Mutating a minibinder against a sponge death domain protein

The target is the death domain-containing protein of Amphimedon queenslandica.

Target sequence: MADVMIGHAYCNLSINIRDLDDVFEELMSIDYSQWKTLGVLLGLFYHTLGAIDENCRGNVKKCLMECMAAWLQSEDKVREKGGPSWSSLAIALEKIGANDIASNIRTKYCRP

Starting binder: SSREFRRYMDKRMEELLRRRLSDREALDKFEEAHLEYMDEFVEEKRAEGESPEEILRELDEFLDDFEEFYEEFEEKLRRRR

Predicted complex (target, then binder):
Amino acid sequence: MADVMIGHAYCNLSINIRDLDDVFEELMSIDYSQWKTLGVLLGLFYHTLGAIDENCRGNVKKCLMECMAAWLQSEDKVREKGGPSWSSLAIALEKIGANDIASNIRTKYCRP
Amino acid sequence: SSREFRRYMDKRMEELLRRRLSDREALDKFEEAHLEYMDEFVEEKRAEGESPEEILRELDEFLDDFEEFYEEFEEKLRRRR
């Protein structure tokens, strides 16, 4: 009971830019070309994602990293979409069909 | 569908042009409408049993289409000034 409650609370706790390395590690197997669609589902505006795209100059891995950084900093409507947390990331990943990655995140960060 | 998305974005653009909003406020609300459409689309299609691969393909199409709408809206806001 207590372990389940602790795990659940940790999964829903707000994470921030200091968690970027962990977030990026969990996304290592994602199709990097999906970075922009993932960003939209996490609450980032088209113009934010467009600026990232221009700055990264076609480096989709860097684009994903910058996108996750923007998400972790609660840019645009990220807060209204639940804010940065492991559970919010898992939900967004499930929406784009990255179910194995989402399941791993839930097991690692949402398990008692 | 692409036709439904285009019609929705056109309608939203017209609605926002009628409101007394700054250009930034109007663009932000237009972006919010796009985000909401994408979320609602995913929820609807998952409930209908559409495959994740097909849903993602359609979302990618909407995102590509949105670029044209965003540029059109920027131009219309510029012209009303």
């Amino acid at each position: 009971m207590a372990d389940v409650m602790i795990g659940h609370a940790y999964c829903n706790l707000s994470i921030n830019i200091r968690d970027l390395d962990d977030v990026f590690e969990e996304l290592m197997s994602i199709d990097y070309s999906q970075w922009k669609t993932l960003g939209v589902l996490l609450g980032l505006f088209y113009h934010t994602l467009g600026a990232i795209d221009e700055n990264c100059r076609g480096n989709v891995k860097k684009c994903l990293m910058e996108c996750m950084a923007a998400w972790l900093q609660s840019e645009d409507k990220v807060r209204e979409k639940g804010g940065p947390s492991w559970s919010s990331l898992a939900i967004a990943l499930e929406k784009i069909g990255a179910n194995d990655i989402a399941s791993n995140i839930r097991t690692k960060y949402c398990r008692p | 569908s692409s036709r439904e998305f285009r019609r929705y974005m056109d309608k939203r653009m017209e609605e926002l042009l009628r409101r007394r909003l700054s250009d930034r406020e109007a663009l932000d609300k237009f972006e919010e409408a796009h985000l909401e459409y994408m979320d609602e689309f995913v929820e609807e299609k998952r409930a209908e049993g559409e495959s994740p691969e097909e849903i993602l393909r359609e979302l990618d199409e909407f995102l590509d289409d949105f670029e044209e709408f965003y540029e059109e809206f920027e131009e219309k806001l510029r012209r009303r000034r």

All structures and changes in binding described here are computational predictions, and none has been checked by experiment.

The first mutant is E32V/P52T, with the starting binder as the reference. Binder Glu32 lies against target Phe45 and forms a salt bridge with target Lys77, while Pro52 touches target Gly97. Affinity is expected to stay about the same, so the reference stands. Val32 keeps both neighbours without the charge pair, Thr52 also reaches target Ile96, and binder Leu56 loses target Gln34 and Thr37. The salt bridge appears dispensable.

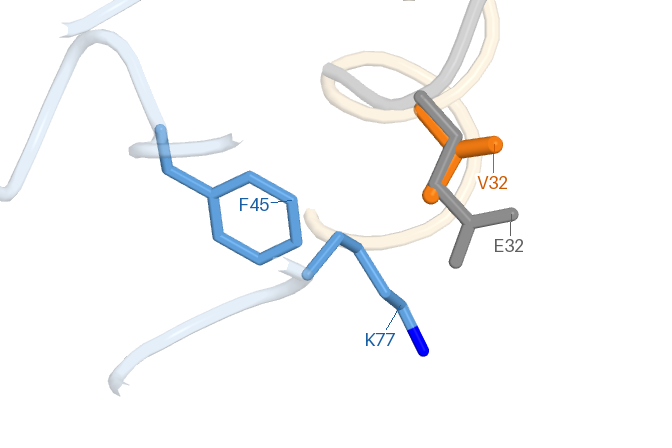
E32V beside target Phe45 and Lys77, with the old side chain gray, the new one orange and target residues blue. Throughout, dashed lines are the polar contacts of just the one model drawn; the text counts only contacts that most of the models share.

D39E/Y70I changes Asp39 in binder helix 2, which pairs with target Lys81 and Lys95, and Tyr70 in helix 3, which rests on target Tyr46. The pair is expected to reduce affinity greatly and is dropped. Glu39 keeps both salt bridges, but Ile70 has no lasting contact, although binder Leu63 now meets Tyr46. Losing the aromatic contact may contribute.

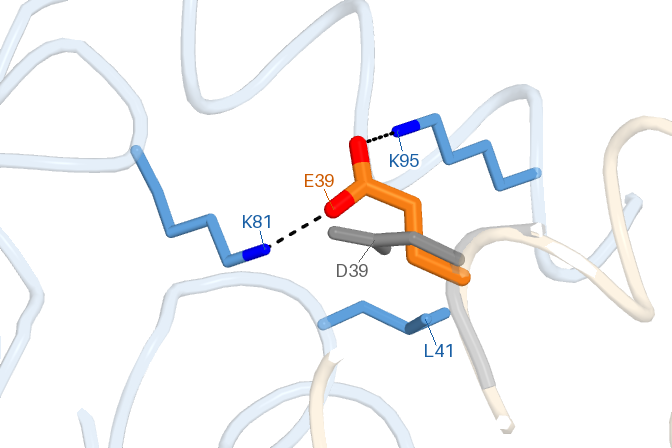
D39E with target Leu41, Lys81 and Lys95.

In E31S/A33S/L56E, binder Glu31 starts out against target Phe45 and Tyr46, hydrogen bonding to His47 and to the backbone of Tyr46 and His47. Binder Ala33 has no steady partner, and Leu56 touches target Gln34, Thr37 and Ile96. A large reduction in affinity is expected, and the mutant is set aside. It cannot be placed reliably on the target. A charge beside nonpolar Ile96 is one plausible cause.

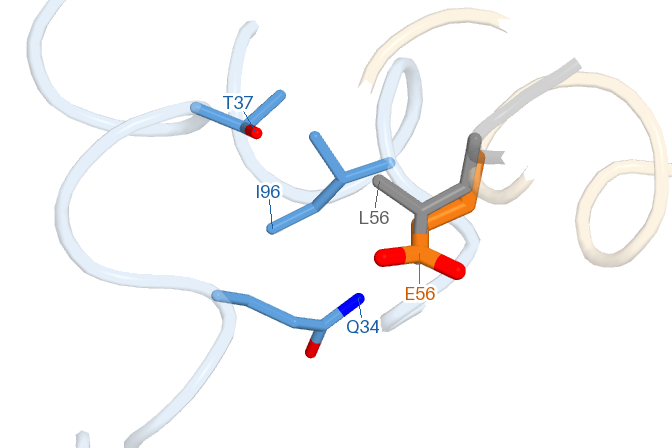
L56E with target Gln34, Thr37 and Ile96.

E31R/Y70A replaces two binder residues that both touch target Tyr46, the hydrogen-bonding Glu31 and the aromatic Tyr70. It is expected to reduce affinity sharply, leaving the reference unchanged. No dependable complex emerges. A long, positive arginine may suit the backbone around target His47 poorly, while alanine cannot replace the ring's surface.

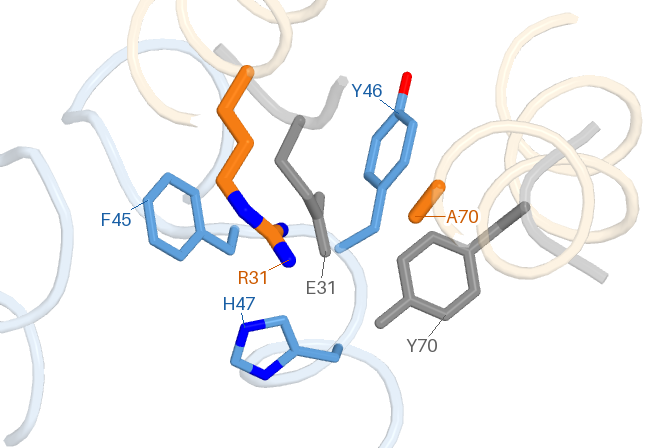
E31R/Y70A near target Phe45, Tyr46 and His47.

R24A/D39E shortens binder Arg24, which grazes target His47, and lengthens Asp39, the partner of target Lys81 and Lys95. Expected affinity is much reduced, and neither mutation is kept. Both salt bridges survive, binder Asp28 gains another with target Lys77, and binder Glu32 leaves target Phe45. The contacts do not explain the loss, though two poor mutants sharing D39E cast suspicion on the longer acid.

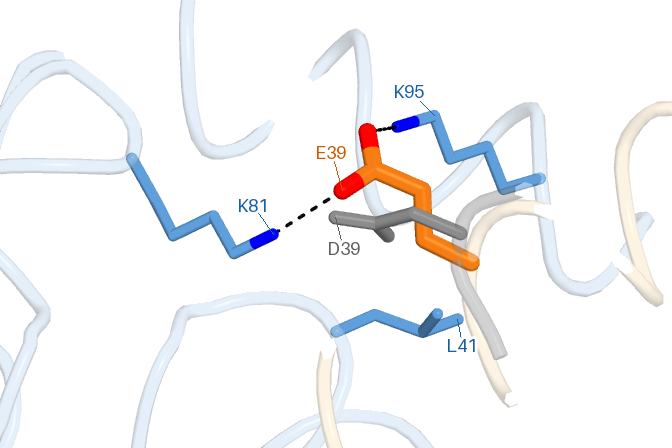
D39E among target Leu41, Lys81 and Lys95.

L35I/E36D alters neighbours in binder helix 2. Leu35 sits against target Val40, Gly43, Phe45 and Lys77, whereas Glu36 makes no steady contact. This mutant is expected to enhance affinity and becomes the reference. Ile35 keeps all those partners except Lys77, and Asp36 forms a salt bridge with target Lys81. The shorter acid may position its charge better, or the branched isoleucine may fit better; their effects cannot be separated.

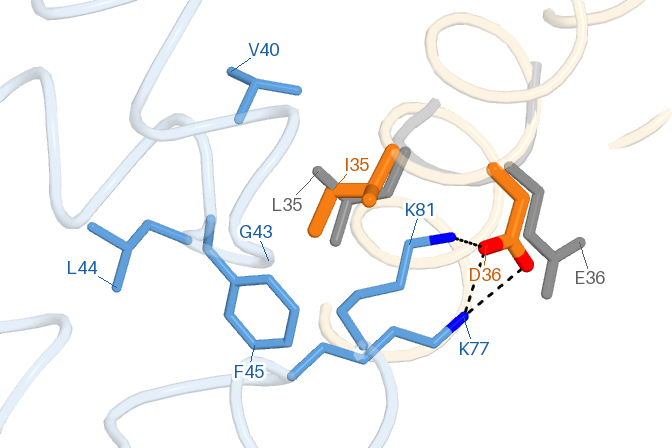
L35I/E36D with target Val40, Gly43, Phe45, Lys77 and Lys81.

H34Q/D39L/P52A replaces binder His34, now without a stable contact, Asp39, still paired with target Lys81 and Lys95, and Pro52, beside target Gly97. Enhanced affinity is expected, and all three mutations carry forward. Leu39 gives up both salt bridges to lie against target Leu41 and Lys81, while the binder's Gln34 and Ala52 only brush the target. Binder Arg46 regains a hydrogen bond to the backbone of target Glu94. Nonpolar packing at position 39 may be worth more than charge pairs, which compete with water.

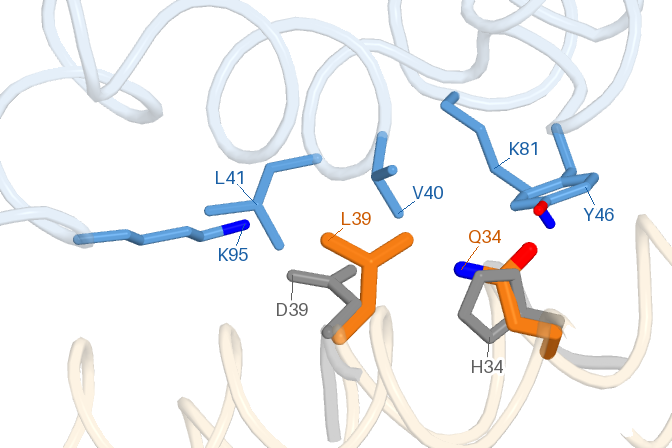
H34Q/D39L with target Val40, Leu41, Tyr46, Lys81 and Lys95.

I35S/A52I acts on binder Ile35, which covers target Gly43 and Phe45, and Ala52, which skims target Ile96 and Gly97. It is expected to reduce affinity severely and is discarded. Its position on the target is uncertain. Small, polar serine probably leaves a nonpolar patch uncovered, though added bulk at 52 could also matter.

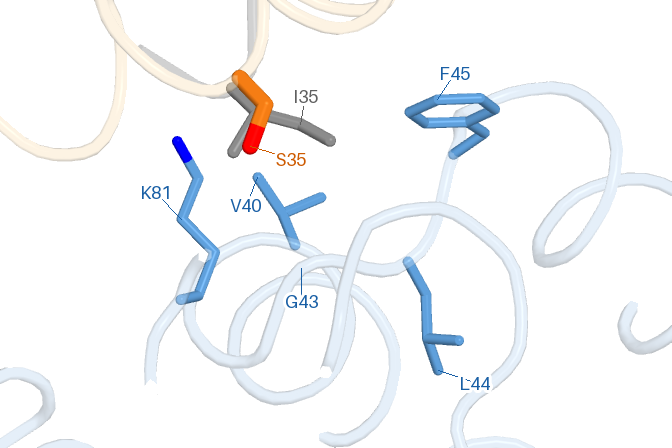
I35S with target Val40, Gly43, Leu44, Phe45 and Lys81.

I35Y/Y70E changes the same isoleucine together with binder Tyr70, the partner of target Tyr46. The prediction is a steep reduction in affinity, so the reference holds. No reliable arrangement is found. Tyrosine may be too large for the site by target Gly43, and glutamate is a poor substitute for an aromatic face.

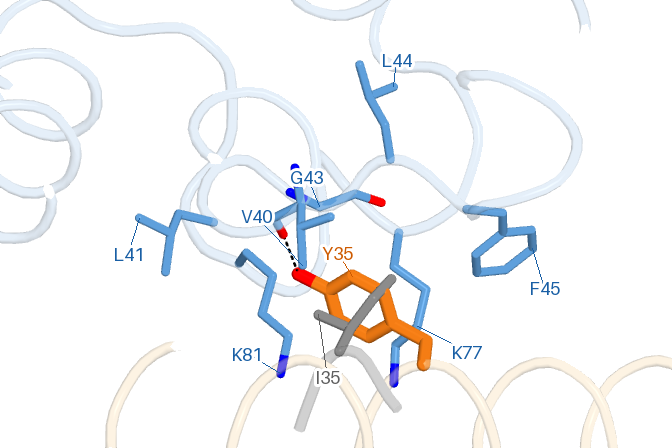
I35Y with target Val40, Leu41, Gly43, Phe45 and Lys81.

D28P/E31K replaces binder Asp28, which touches target Phe45, and Glu31, which hydrogen bonds to target Tyr46 and His47. The mutations are expected to reduce affinity greatly and are not adopted. The complex is too uncertain to assign contacts. Proline may distort helix 2, and lysine repeats the long positive side chain tried earlier at 31.

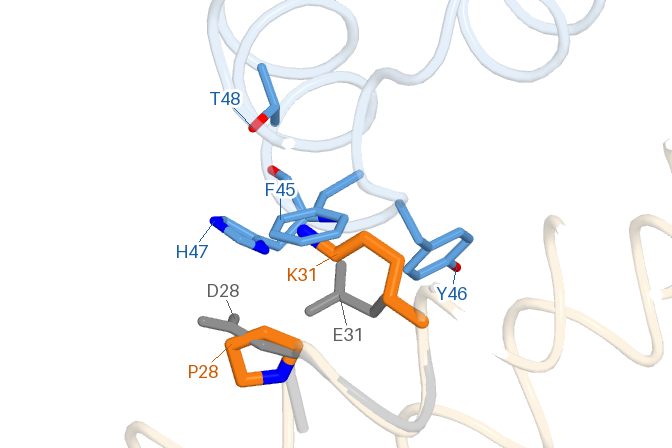
D28P/E31K laid onto the reference's pose, near target Phe45, Tyr46, His47 and Thr48.

E31A/D60N removes those Glu31 hydrogen bonds and neutralizes binder Asp60, which hydrogen bonds to target Thr37. The mutant is expected to enhance affinity and takes over as the reference. Ala31 touches only target Phe45, and Asn60 bonds to both target Gln34 and Thr37. Binder Asp28 and Tyr70 now hydrogen bond to target His47, and binder Ile35 regains target Val40. A small residue at 31 may let its neighbours satisfy His47, while the amide at 60 can both donate and accept hydrogen bonds. Either could account for the gain.

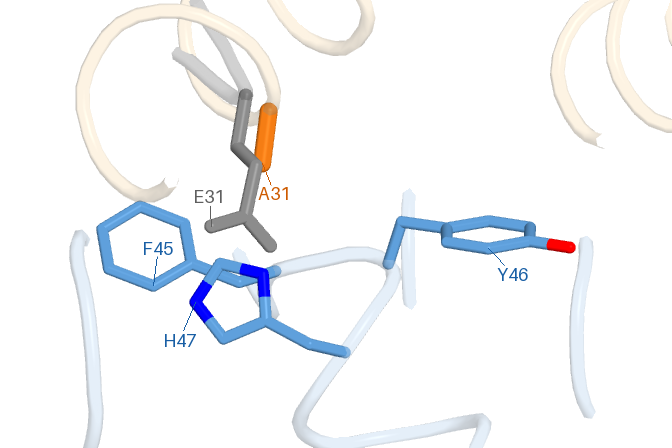
E31A beside target Phe45, Tyr46 and His47.

R3E/Q34R changes Arg3 in binder helix 1, which has no steady target contact, and binder Gln34, which lightly touches target Val40 and Tyr46. Reduced affinity is expected, and the reference stays. Arg34 settles against Tyr46, but binder Leu63 loses that ring and Tyr70 loses its packing against target His47. Arginine may displace more useful contacts, although the charge reversal at 3, which makes no new contact, could contribute.

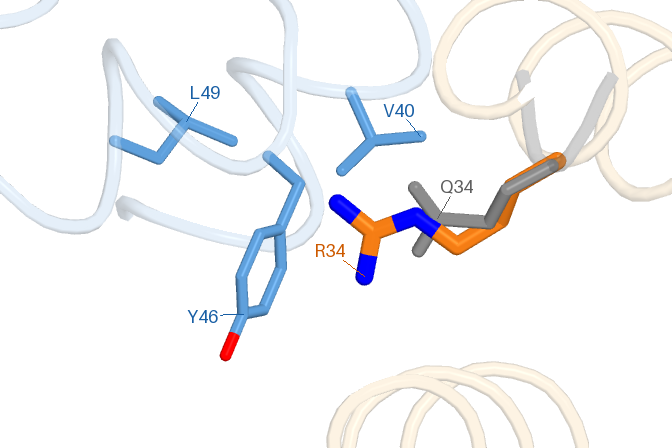
Q34R with target Val40, Tyr46 and Leu49.

E32M/Q34I/Y70K involves binder Glu32, against target Lys77, the lightly engaged binder Gln34, and Tyr70, which touches target Tyr46 and bonds to His47. It is expected to reduce affinity heavily and goes no further. No trustworthy binding geometry results. Losing both the ring and the hydroxyl of Tyr70 is a likely contributor.

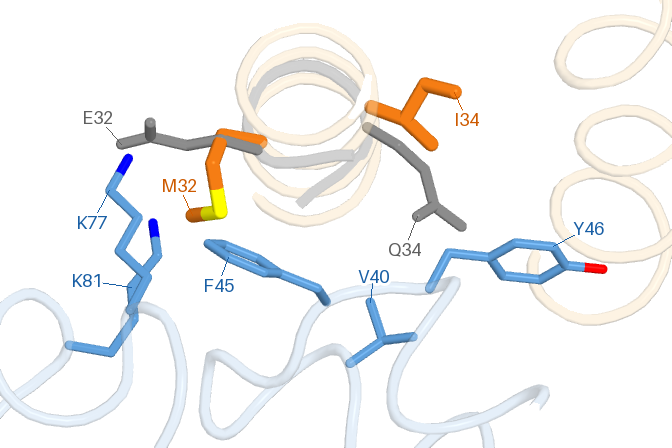
E32M/Q34I with target Val40, Phe45, Tyr46, Lys77 and Lys81.

Q34G/D36L removes the side chain of binder Gln34, near target Val40 and Tyr46, and the charge of Asp36, paired with target Lys81. Expected affinity falls far below that of the reference, which is retained. The mutant has no well-defined placement. Leucine cannot form the salt bridge, and flexible glycine may weaken helix 2.

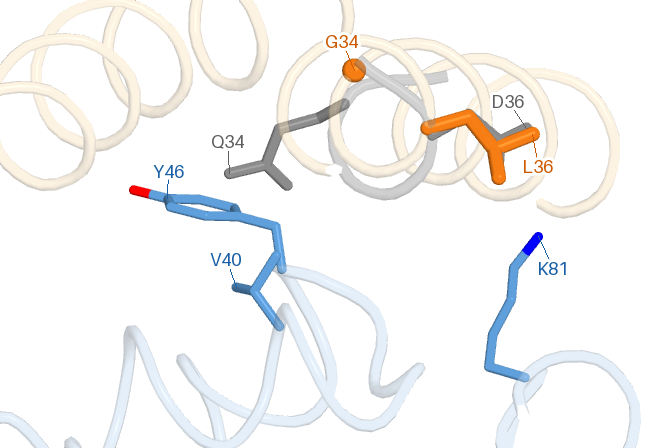
Q34G/D36L laid onto the reference's pose, with target Val40, Tyr46 and Lys81.

In I35N/L39Y/E67L, binder Ile35 initially covers target Val40, Gly43, Leu44 and Phe45, Leu39 meets target Leu41 and Lys81, and Glu67 grazes target Tyr46. The combination is expected to reduce affinity greatly and is dropped. Asn35 bonds to the Leu44 backbone but packs only against Val40. Tyr39 keeps its neighbours and bonds to the Val40 backbone, and Leu67 rests on Tyr46. However, binder Asp36 loses its salt bridge and Leu63 loses target Tyr46. The new hydrogen bonds apparently do not repay these losses.

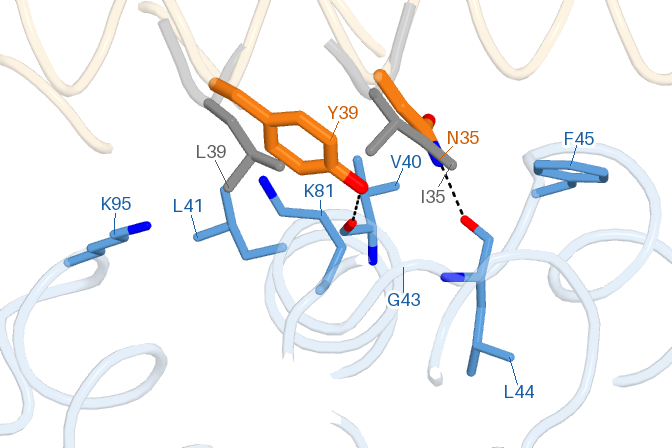
I35N/L39Y with target Val40, Leu41, Leu44, Phe45 and Lys81.

L27G/E67Q changes binder Leu27 and Glu67, in glancing contact with target His47 and Tyr46 respectively. Little change in affinity is expected, and the reference remains. Gly27 is still marginal, while Gln67 gains contact with Tyr46 as binder Leu63 loses it, perhaps an even exchange.

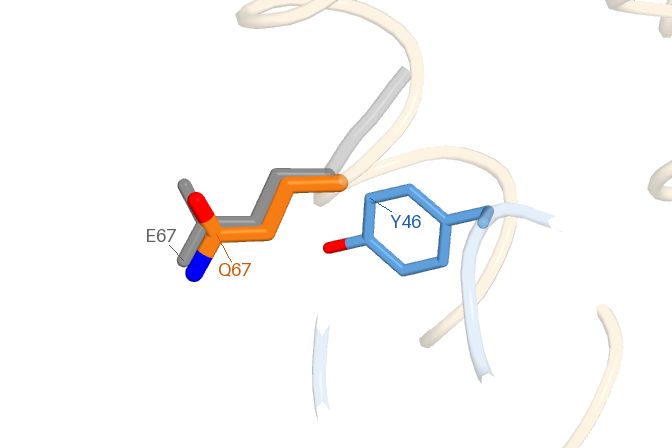
E67Q beside target Tyr46.

D36N/N60A/E67P replaces binder Asp36, paired with target Lys81, Asn60, bonded to target Gln34 and Thr37, and Glu67, at the edge of target Tyr46. A large reduction in affinity is expected, and none of the three is kept. The binder cannot be positioned with confidence. It plausibly suffers from losing polar links on both helices and from a proline within helix 3.

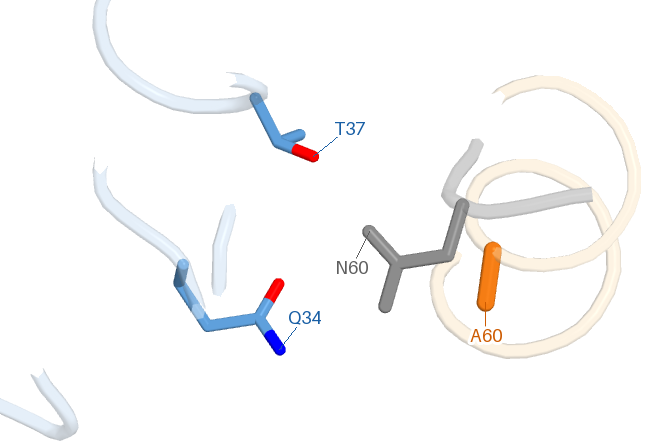
N60A laid onto the reference's pose, with target Gln34 and Thr37.

I35Y/L39N/L63H substitutes binder Ile35, on the patch around target Gly43, Leu39, on target Leu41 and Lys81, and Leu63, on target Lys36 and Tyr46. It is expected to reduce affinity sharply and is discarded. Tyr35 shifts to target Val40, Leu41 and Lys81, Asn39 scarcely reaches the target, and His63 retains only Lys36. The loss probably reflects poorer nonpolar packing across the interface.

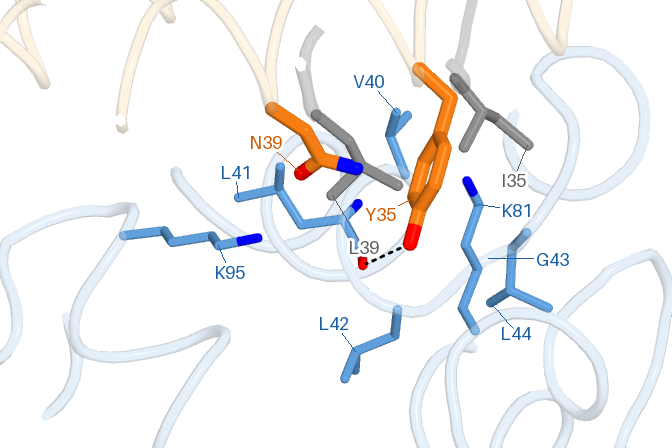
I35Y/L39N with target Val40, Leu41, Gly43, Lys81 and Lys95.

The best design overall carries E31A/H34Q/L35I/E36D/D39L/P52A/D60N. Its interface is confidently modelled, and together the mutations are expected to enhance affinity greatly over the starting binder.

Final binder: SSREFRRYMDKRMEELLRRRLSDREALDKFAEAQIDYMLEFVEEKRAEGESAEEILRELNEFLDDFEEFYEEFEEKLRRRR

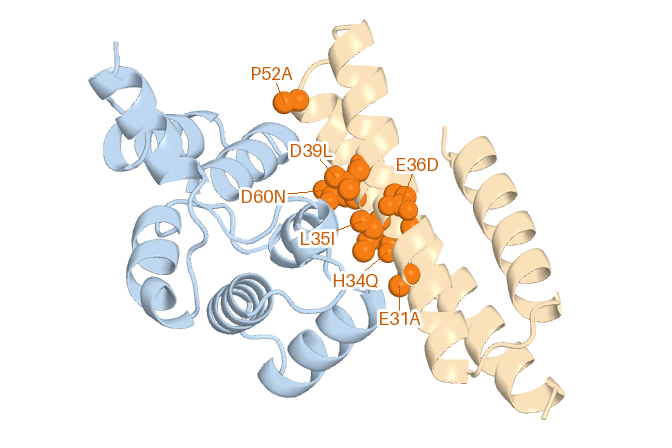
The final complex, with the target pale blue, the binder pale orange and side chains that differ from the start as orange spheres.

The predictions favor a binder whose helices 2 and 3 present medium-sized nonpolar side chains to the target's Val40, Leu41 and the loop from Gly43 to Phe45. Binder Ile35 and Leu39 are central, with Met38 and Leu59 alongside. Around them, binder Val42 meets target Lys95, Leu56 meets target Gln34 and Ile96, and Leu63, Phe66 and Tyr70 gather on target Tyr46. Tyrosine seems worth keeping at 70, since every mutant replacing it fares far worse, though always with other mutations present.

At the edges, the favored binder has a small Ala31 by target Phe45, Asp28 and Tyr70 bonding to target His47, Asp36 pairing with target Lys81, and Asn60 bonding to target Gln34 and Thr37. Binder positions 27, 32, 52 and 67 each tolerate at least one substitution.

The predictions disfavor positive residues at binder position 31, polar or bulky aromatic residues at 35, glutamate at 39 or 56, arginine or glycine at 34, loss of the acid at 36, and proline at 28 or 67. Each warning is an inference from combined mutations. Extra salt bridges and hydrogen bonds do not by themselves raise predicted affinity, and they appear most useful when the nonpolar packing stays intact.